Side-chain swaps in a minibinder against demethylrebeccamycin-D-glucose O-methyltransferase

Let us begin with an arginine, a long, charged side chain on a target helix, right beside a phenylalanine and a leucine. It belonged to demethylrebeccamycin-D-glucose O-methyltransferase from Actinomycetes, and facing it was a helical minibinder of 65 residues. All structures and binding effects here were computed, and would need experiments to confirm them.

The target sequence: MRPEGPGACGYDRTVIQSAELAGVFDELADSYDHAHHEEIARALIDRVAPGADDAVADVACGAGAVALQLARARPASAQPVLAVDLSPGMVAVGRARAAGTASARAIDWRVGDAVPLPVPDHSLDVVFCASSLHFLGARALADWRRALRPGGRVGFSLPLATHFRPSPRFAELLAGDVPLPADAREASDWTEARGFTGATSRVLALGTRRVVLVSATRPDGG

The starting binder: MSVEEKAKKMIREYEKEVLKLSKEPVVLFLARELKERVKEADNMDELQKVIEIFERVLEYVEKNR

In silico complex, binder last:
Amino acid sequence: MRPEGPGACGYDRTVIQSAELAGVFDELADSYDHAHHEEIARALIDRVAPGADDAVADVACGAGAVALQLARARPASAQPVLAVDLSPGMVAVGRARAAGTASARAIDWRVGDAVPLPVPDHSLDVVFCASSLHFLGARALADWRRALRPGGRVGFSLPLATHFRPSPRFAELLAGDVPLPADAREASDWTEARGFTGATSRVLALGTRRVVLVSATRPDGG
Amino acid sequence: MSVEEKAKKMIREYEKEVLKLSKEPVVLFLARELKERVKEADNMDELQKVIEIFERVLEYVEKNR
Repeated sequence: MRPEGPGACGYDRTVIQSAELAGVFDELADSYDHAHHEEIARALIDRVAPGADDAVADVACGAGAVALQLARARPASAQPVLAVDLSPGMVAVGRARAAGTASARAIDWRVGDAVPLPVPDHSLDVVFCASSLHFLGARALADWRRALRPGGRVGFSLPLATHFRPSPRFAELLAGDVPLPADAREASDWTEARGFTGATSRVLALGTRRVVLVSATRPDGG
Repeated sequence: MSVEEKAKKMIREYEKEVLKLSKEPVVLFLARELKERVKEADNMDELQKVIEIFERVLEYVEKNR
């Protein structure tokens, strides 16, 4: 037996409570958020398709979805993927996931600022940044131009503007200088305005969320 | 402080505020479920979802105060 409605206008309050909480339960039941992040990582890797000998960095790597997937797919002779994140806790999760697998030696985990990357100028072939550029800021792209060799490539994702509505408080975490794209074309245009060439982009649907996947090339100049 | 740590701090603050305002069993259940999701979260998309849900729970408890 459940309690009867306690409010002054029980029917109105009960309807409001049910409608608001029903939507909350629907969002809570959406169990694919972790799988969505793994899907973003796979889609970025497939889009950029780094070579076996490429020097690769995973910027703001979190628990290492990109780095771990790359490590599993690359030959043992490949250079370790550089995986950088400011969060010691996230890196610890990634290290634990790699432990006891062949991937343990294929990833160079670093706790620290992801901008600037702790690498020499013109030393990387590929930079990945899944779901993090809007927290890092546009200065990340300038650093990637520094770190990448000419002809090197970036692969990153951004939330699609029409499907990303942060509260004012969550928005305080955003860098503020990375406009969220309304479509794939806007993402490509912005990336090229920031000094990359050959930008291509695609919208990836992930349950109720949408992200834009972008790849682009560091030009010879700069 | 990393953005992940800042997000978890927001979640703890929301939890405290929600539990201060409501003793409804369904609200207590939601707060507990969301805390468990924070323990398992390994990316900012998951943490954002928890924050968004907590904000809706808080809005609900404030409207029904």

At each step, a script made one or more swaps in the best design so far.

1. We start in the binder's third helix with E55K, at a glutamate that hydrogen-bonded to target S167. With this swap, predicted binding weakened. The variant could not be placed reliably on the target, but a lysine would plausibly have been repelled by that nearby target arginine, R169.

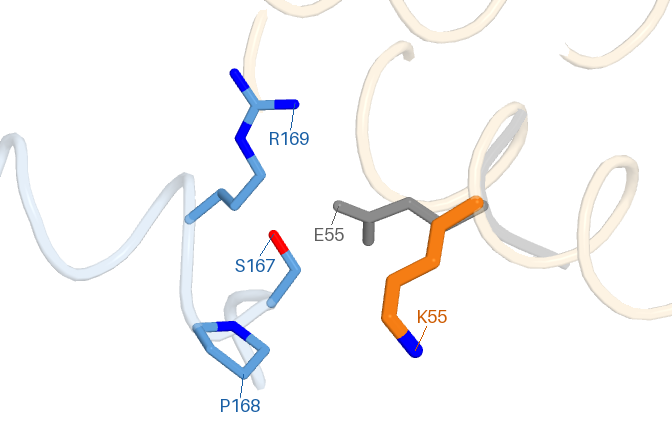
Binder swap E55K near target S167, P168 and R169, with the old side chain gray, the new one orange and target residues blue. Here and below, any dashes link polar atoms that lie close in one sampled model; only those that persist from model to model count as bonds in the text.

2. Next came E24K+Y60E. Binder E24, in a loop, had no steady partner, while Y60 in the third helix rested against target E20 and L21. The variant was predicted to match the start and was not kept. E60 retained both neighbors and K24 grazed target E20. Binder K63 lost its salt bridge to E20 while binder V57 met target V24, so gains and losses may have canceled.

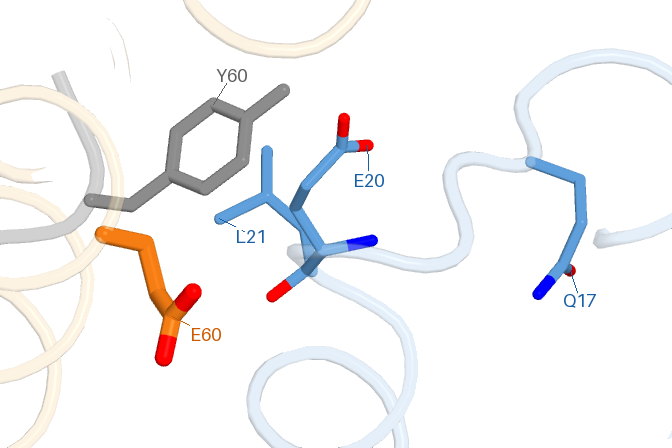
Y60E beside target Q17, E20 and L21.

3. L34P+E55R changed a second-helix leucine that brushed target L28, along with the glutamate bonded to target S167. Due to this pair, the modeled interaction was badly undermined, and no trustworthy arrangement emerged. Proline could have disrupted the helix, and arginine could have repelled target R169, but this step did not separate the two.

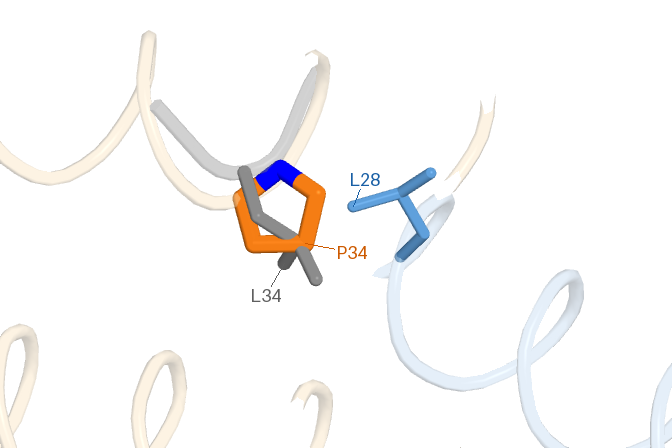
L34P near target L28, with the variant laid onto the earlier design's pose.

4. R56Q replaced a third-helix arginine that lay against target V24 and formed a salt bridge with target E27. The prediction was a binder likely on par with the start, which stayed in place. Glutamine still covered V24 and hydrogen-bonded to E27, suggesting that a long polar side chain could serve without the charge.

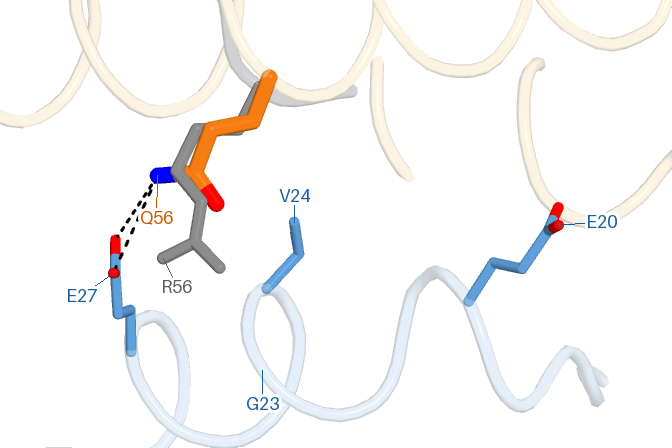
R56Q among target E20, G23, V24 and E27.

5. D42S+R56K changed that same arginine and a loop aspartate, which hydrogen-bonded to target H34, touched A63 and paired with R97. With these swaps, predicted binding held steady, and neither was kept. K56 preserved the salt bridge to target E27, while S42 made only a backbone hydrogen bond to target A63. New contacts elsewhere, including binder E24 with target Q17, may have compensated.

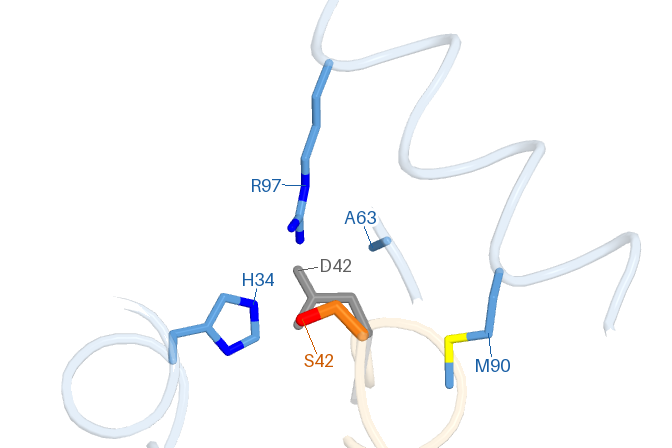
D42S with target H34, A63, M90 and R97.

6. V3I+Y14V took us to the first helix, where V3 sat against target F135 and L173, and Y14 only skimmed target S167 and R169. This variant behaved as an improved binder in the calculation and became the best design so far. I3 kept the same partners, V14 settled against R169, and binder D45 gained a salt bridge to target R209. Perhaps the compact valine fitted the arginine's hydrocarbon stem better, although this step alone could credit neither swap.

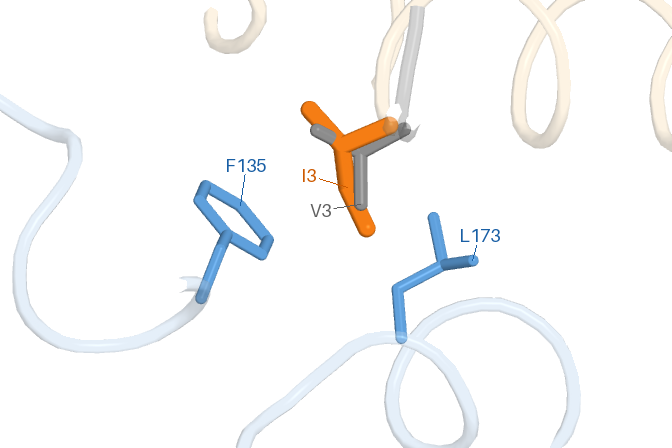
V3I against target F135 and L173.

7. M44K+E46Q altered the third helix, where M44 nestled against target F135 and F170, and E46 touched target Y32. Due to these swaps, the predicted interaction was severely undermined, leaving no dependable structure to inspect. Forcing a charged lysine against aromatic rings seemed the likelier cause, though E46Q may have contributed.

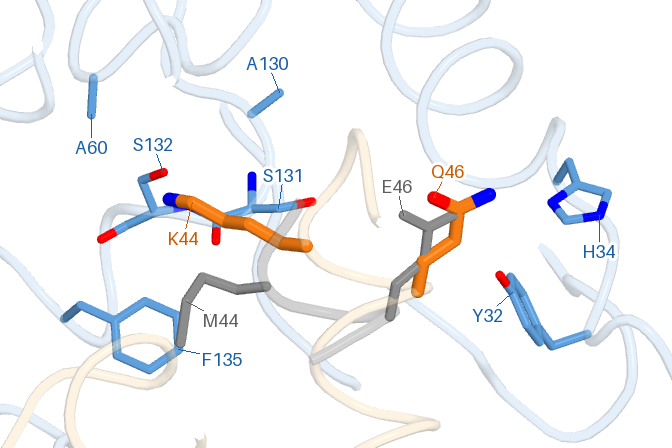
M44K+E46Q laid onto the earlier design's pose, near target Y32, H34, S131 and F135.

8. E55R now came on its own. In the best design so far, this glutamate both hydrogen-bonded to target S167 and formed a salt bridge with target R169. The computed outcome was a binder likely far looser, with no reliable placement. Lysine and arginine had now both fared poorly here, consistent with this patch preferring a negative partner.

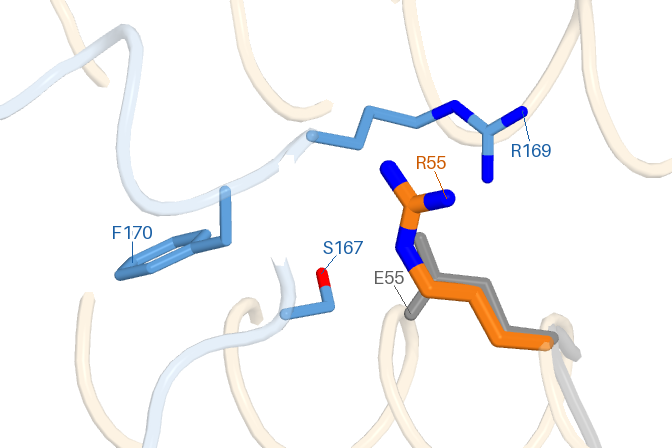
E55R laid onto the earlier design's pose, beside target S167, R169 and F170.

9. L30V shortened a second-helix leucine that leaned on target V24 and F25. With valine, modeled binding held steady, and leucine stayed. V30 kept both partners and also reached target L28, so this hydrophobic surface apparently accepted either shape.

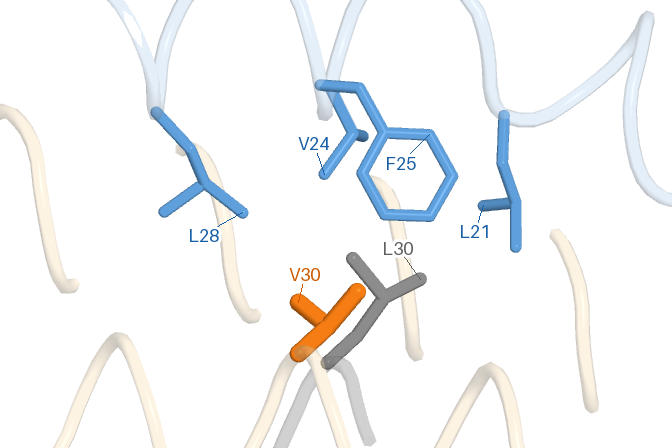
L30V facing target L21, V24, F25 and L28.

10. D42A trimmed the loop aspartate, which at this point touched target A63 and formed a salt bridge with target R97. The variant behaved as a heavily compromised binder in the prediction. Alanine touched target H37 and made a backbone hydrogen bond to A63, but lost R97. Serine had also lost R97 in step 5 without an overall penalty, albeit alongside another swap, so the missing salt bridge was an incomplete explanation.

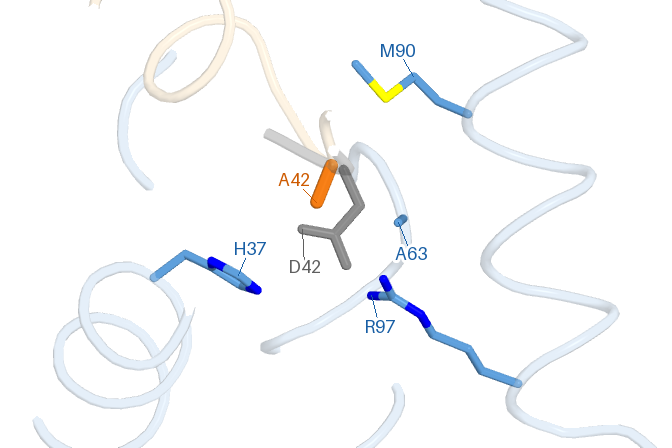
D42A near target H37, A63, M90 and R97.

11. D42H put histidine in place of the same aspartate, next to target A63 and R97. The predicted interaction was undisturbed by the swap, and aspartate was retained. Histidine lay against target H34, A63 and R97, hydrogen-bonding to H34 and, through its backbone, to A63. Those contacts may have stood in for the salt bridge.

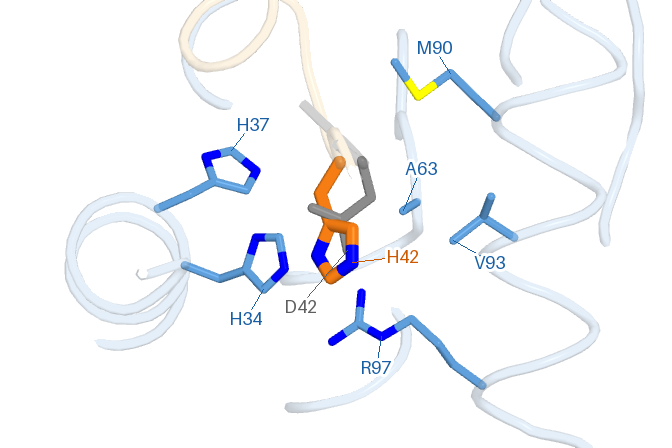
D42H among target H34, H37, A63 and R97.

12. I3V restored the starting residue where isoleucine rested on target F135 and L173. The prediction was a binder likely tighter, and it became the best design so far. Valine kept both partners, and binder D45 now also pressed against target R209, but the contacts offered no clear reason for the gain. Only Y14V now distinguished this design from the start, which pointed to it as the useful part of step 6.

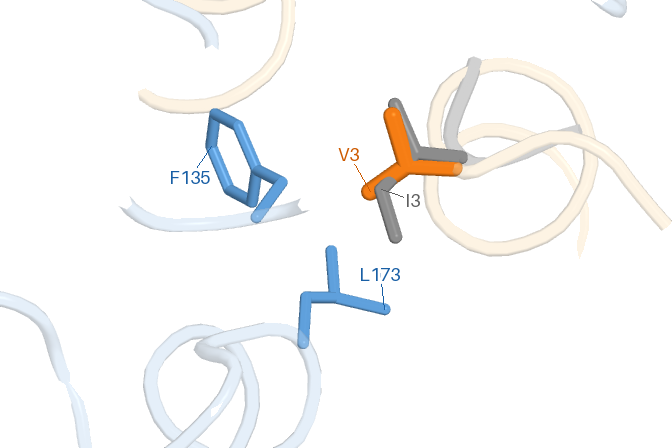
I3V beside target F135 and L173.

13. D42A returned in this new background, where the aspartate hydrogen-bonded to target H34, touched A63 and paired with R97. With alanine, predicted binding weakened. A42 made only a backbone hydrogen bond to A63, and binder R37 shifted from target L28 to Y32. Taken together, the variants suggested a preference for a polar residue at position 42, though the contacts did not show why serine fared better than alanine.

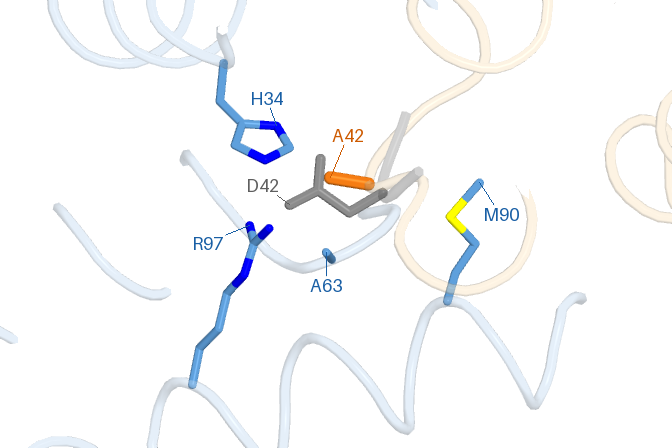
D42A with target H34, A63, M90 and R97.

14. I51L moved the branch point of a third-helix side chain that lay against target F170. The variant behaved as a greatly improved binder in the model and was carried forward. Leucine touched both R169 and F170 of the target, although binder V3 lost target L173 and binder E46 lost a hydrogen bond to the backbone of target H34. Branching farther from the backbone probably gave a closer fit, and leucine's greater comfort in helices may have helped.

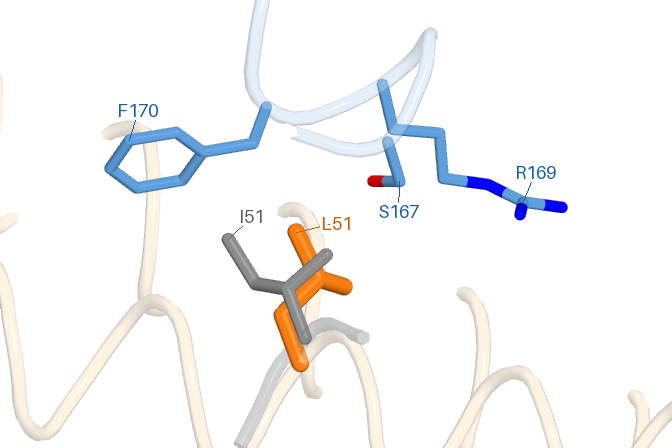
I51L near target S167, R169 and F170.

15. V14L+N43S changed the first-helix valine against target R169 and a loop asparagine against target H37. Under these swaps, the computed interaction was undisturbed, and neither was adopted. L14 still met R169, while S43 stayed on H37 and added a hydrogen bond to it. Position 14 seemed to accept either aliphatic side chain.

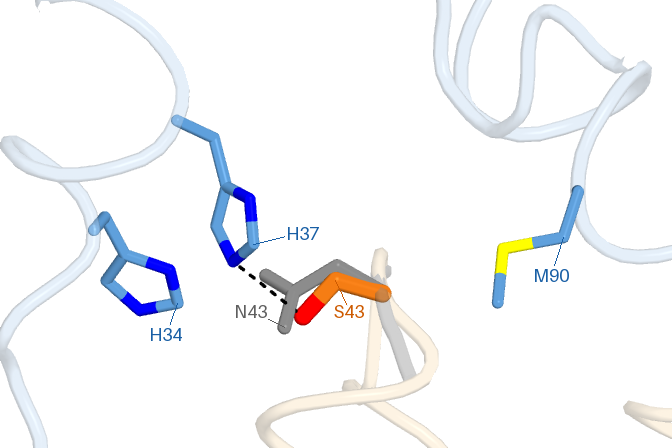
N43S beside target H34, H37 and M90.

16. P25I replaced a proline at the beginning of the second helix that had no lasting contact with the target. The predicted outcome was a binder likely far looser than the best design so far. No credible complex emerged, so contacts could not explain the loss. Proline often suits a helix's first turn, and it may have positioned the neighboring binder V26 against the target.

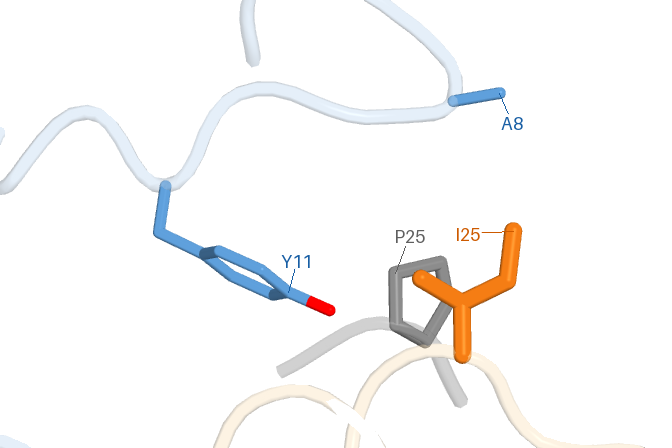
P25I laid onto the earlier design's pose, near target A8 and Y11.

17. N43S was tried alone, at the loop asparagine resting on target H37. With serine, predicted binding held steady, and asparagine stayed. S43 still touched H37, this time without the hydrogen bond, suggesting that either small polar residue was adequate.

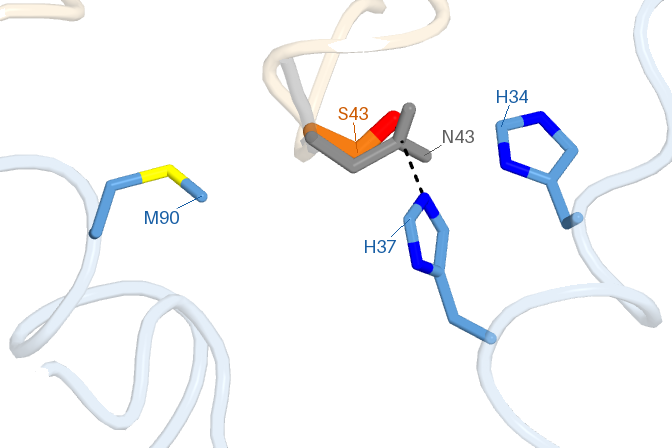
N43S as a single swap, with target H34, H37 and M90.

The best design overall came from step 14. It carried Y14V+I51L and was predicted to bind far better than the start, with a confidently modeled interface.

Its sequence: MSVEEKAKKMIREVEKEVLKLSKEPVVLFLARELKERVKEADNMDELQKVLEIFERVLEYVEKNR

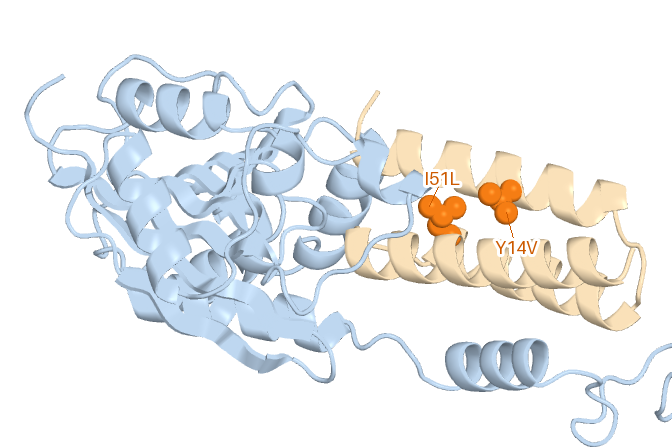
The whole final complex, with the target pale blue, the binder pale orange and the side chains changed by Y14V+I51L as orange spheres.

So what did this target want from a binder? Around target R169 and F170, the predictions favored aliphatic packing beside a complementary charge: leucine at binder position 51, valine or leucine at 14, and glutamate at 55. Against target F135 they preferred valine to isoleucine at position 3, and the best design kept methionine at 44, although that position was never tested alone. At 42 they favored a polar residue such as aspartate or histidine. There was more latitude at 30, which took leucine or valine, at 43, which took asparagine or serine, and at 56, which took long polar side chains. The predictions argued against a positive charge at 55, alanine at 42 and replacing proline 25 with isoleucine, and, less certainly, against lysine at 44 or proline at 34.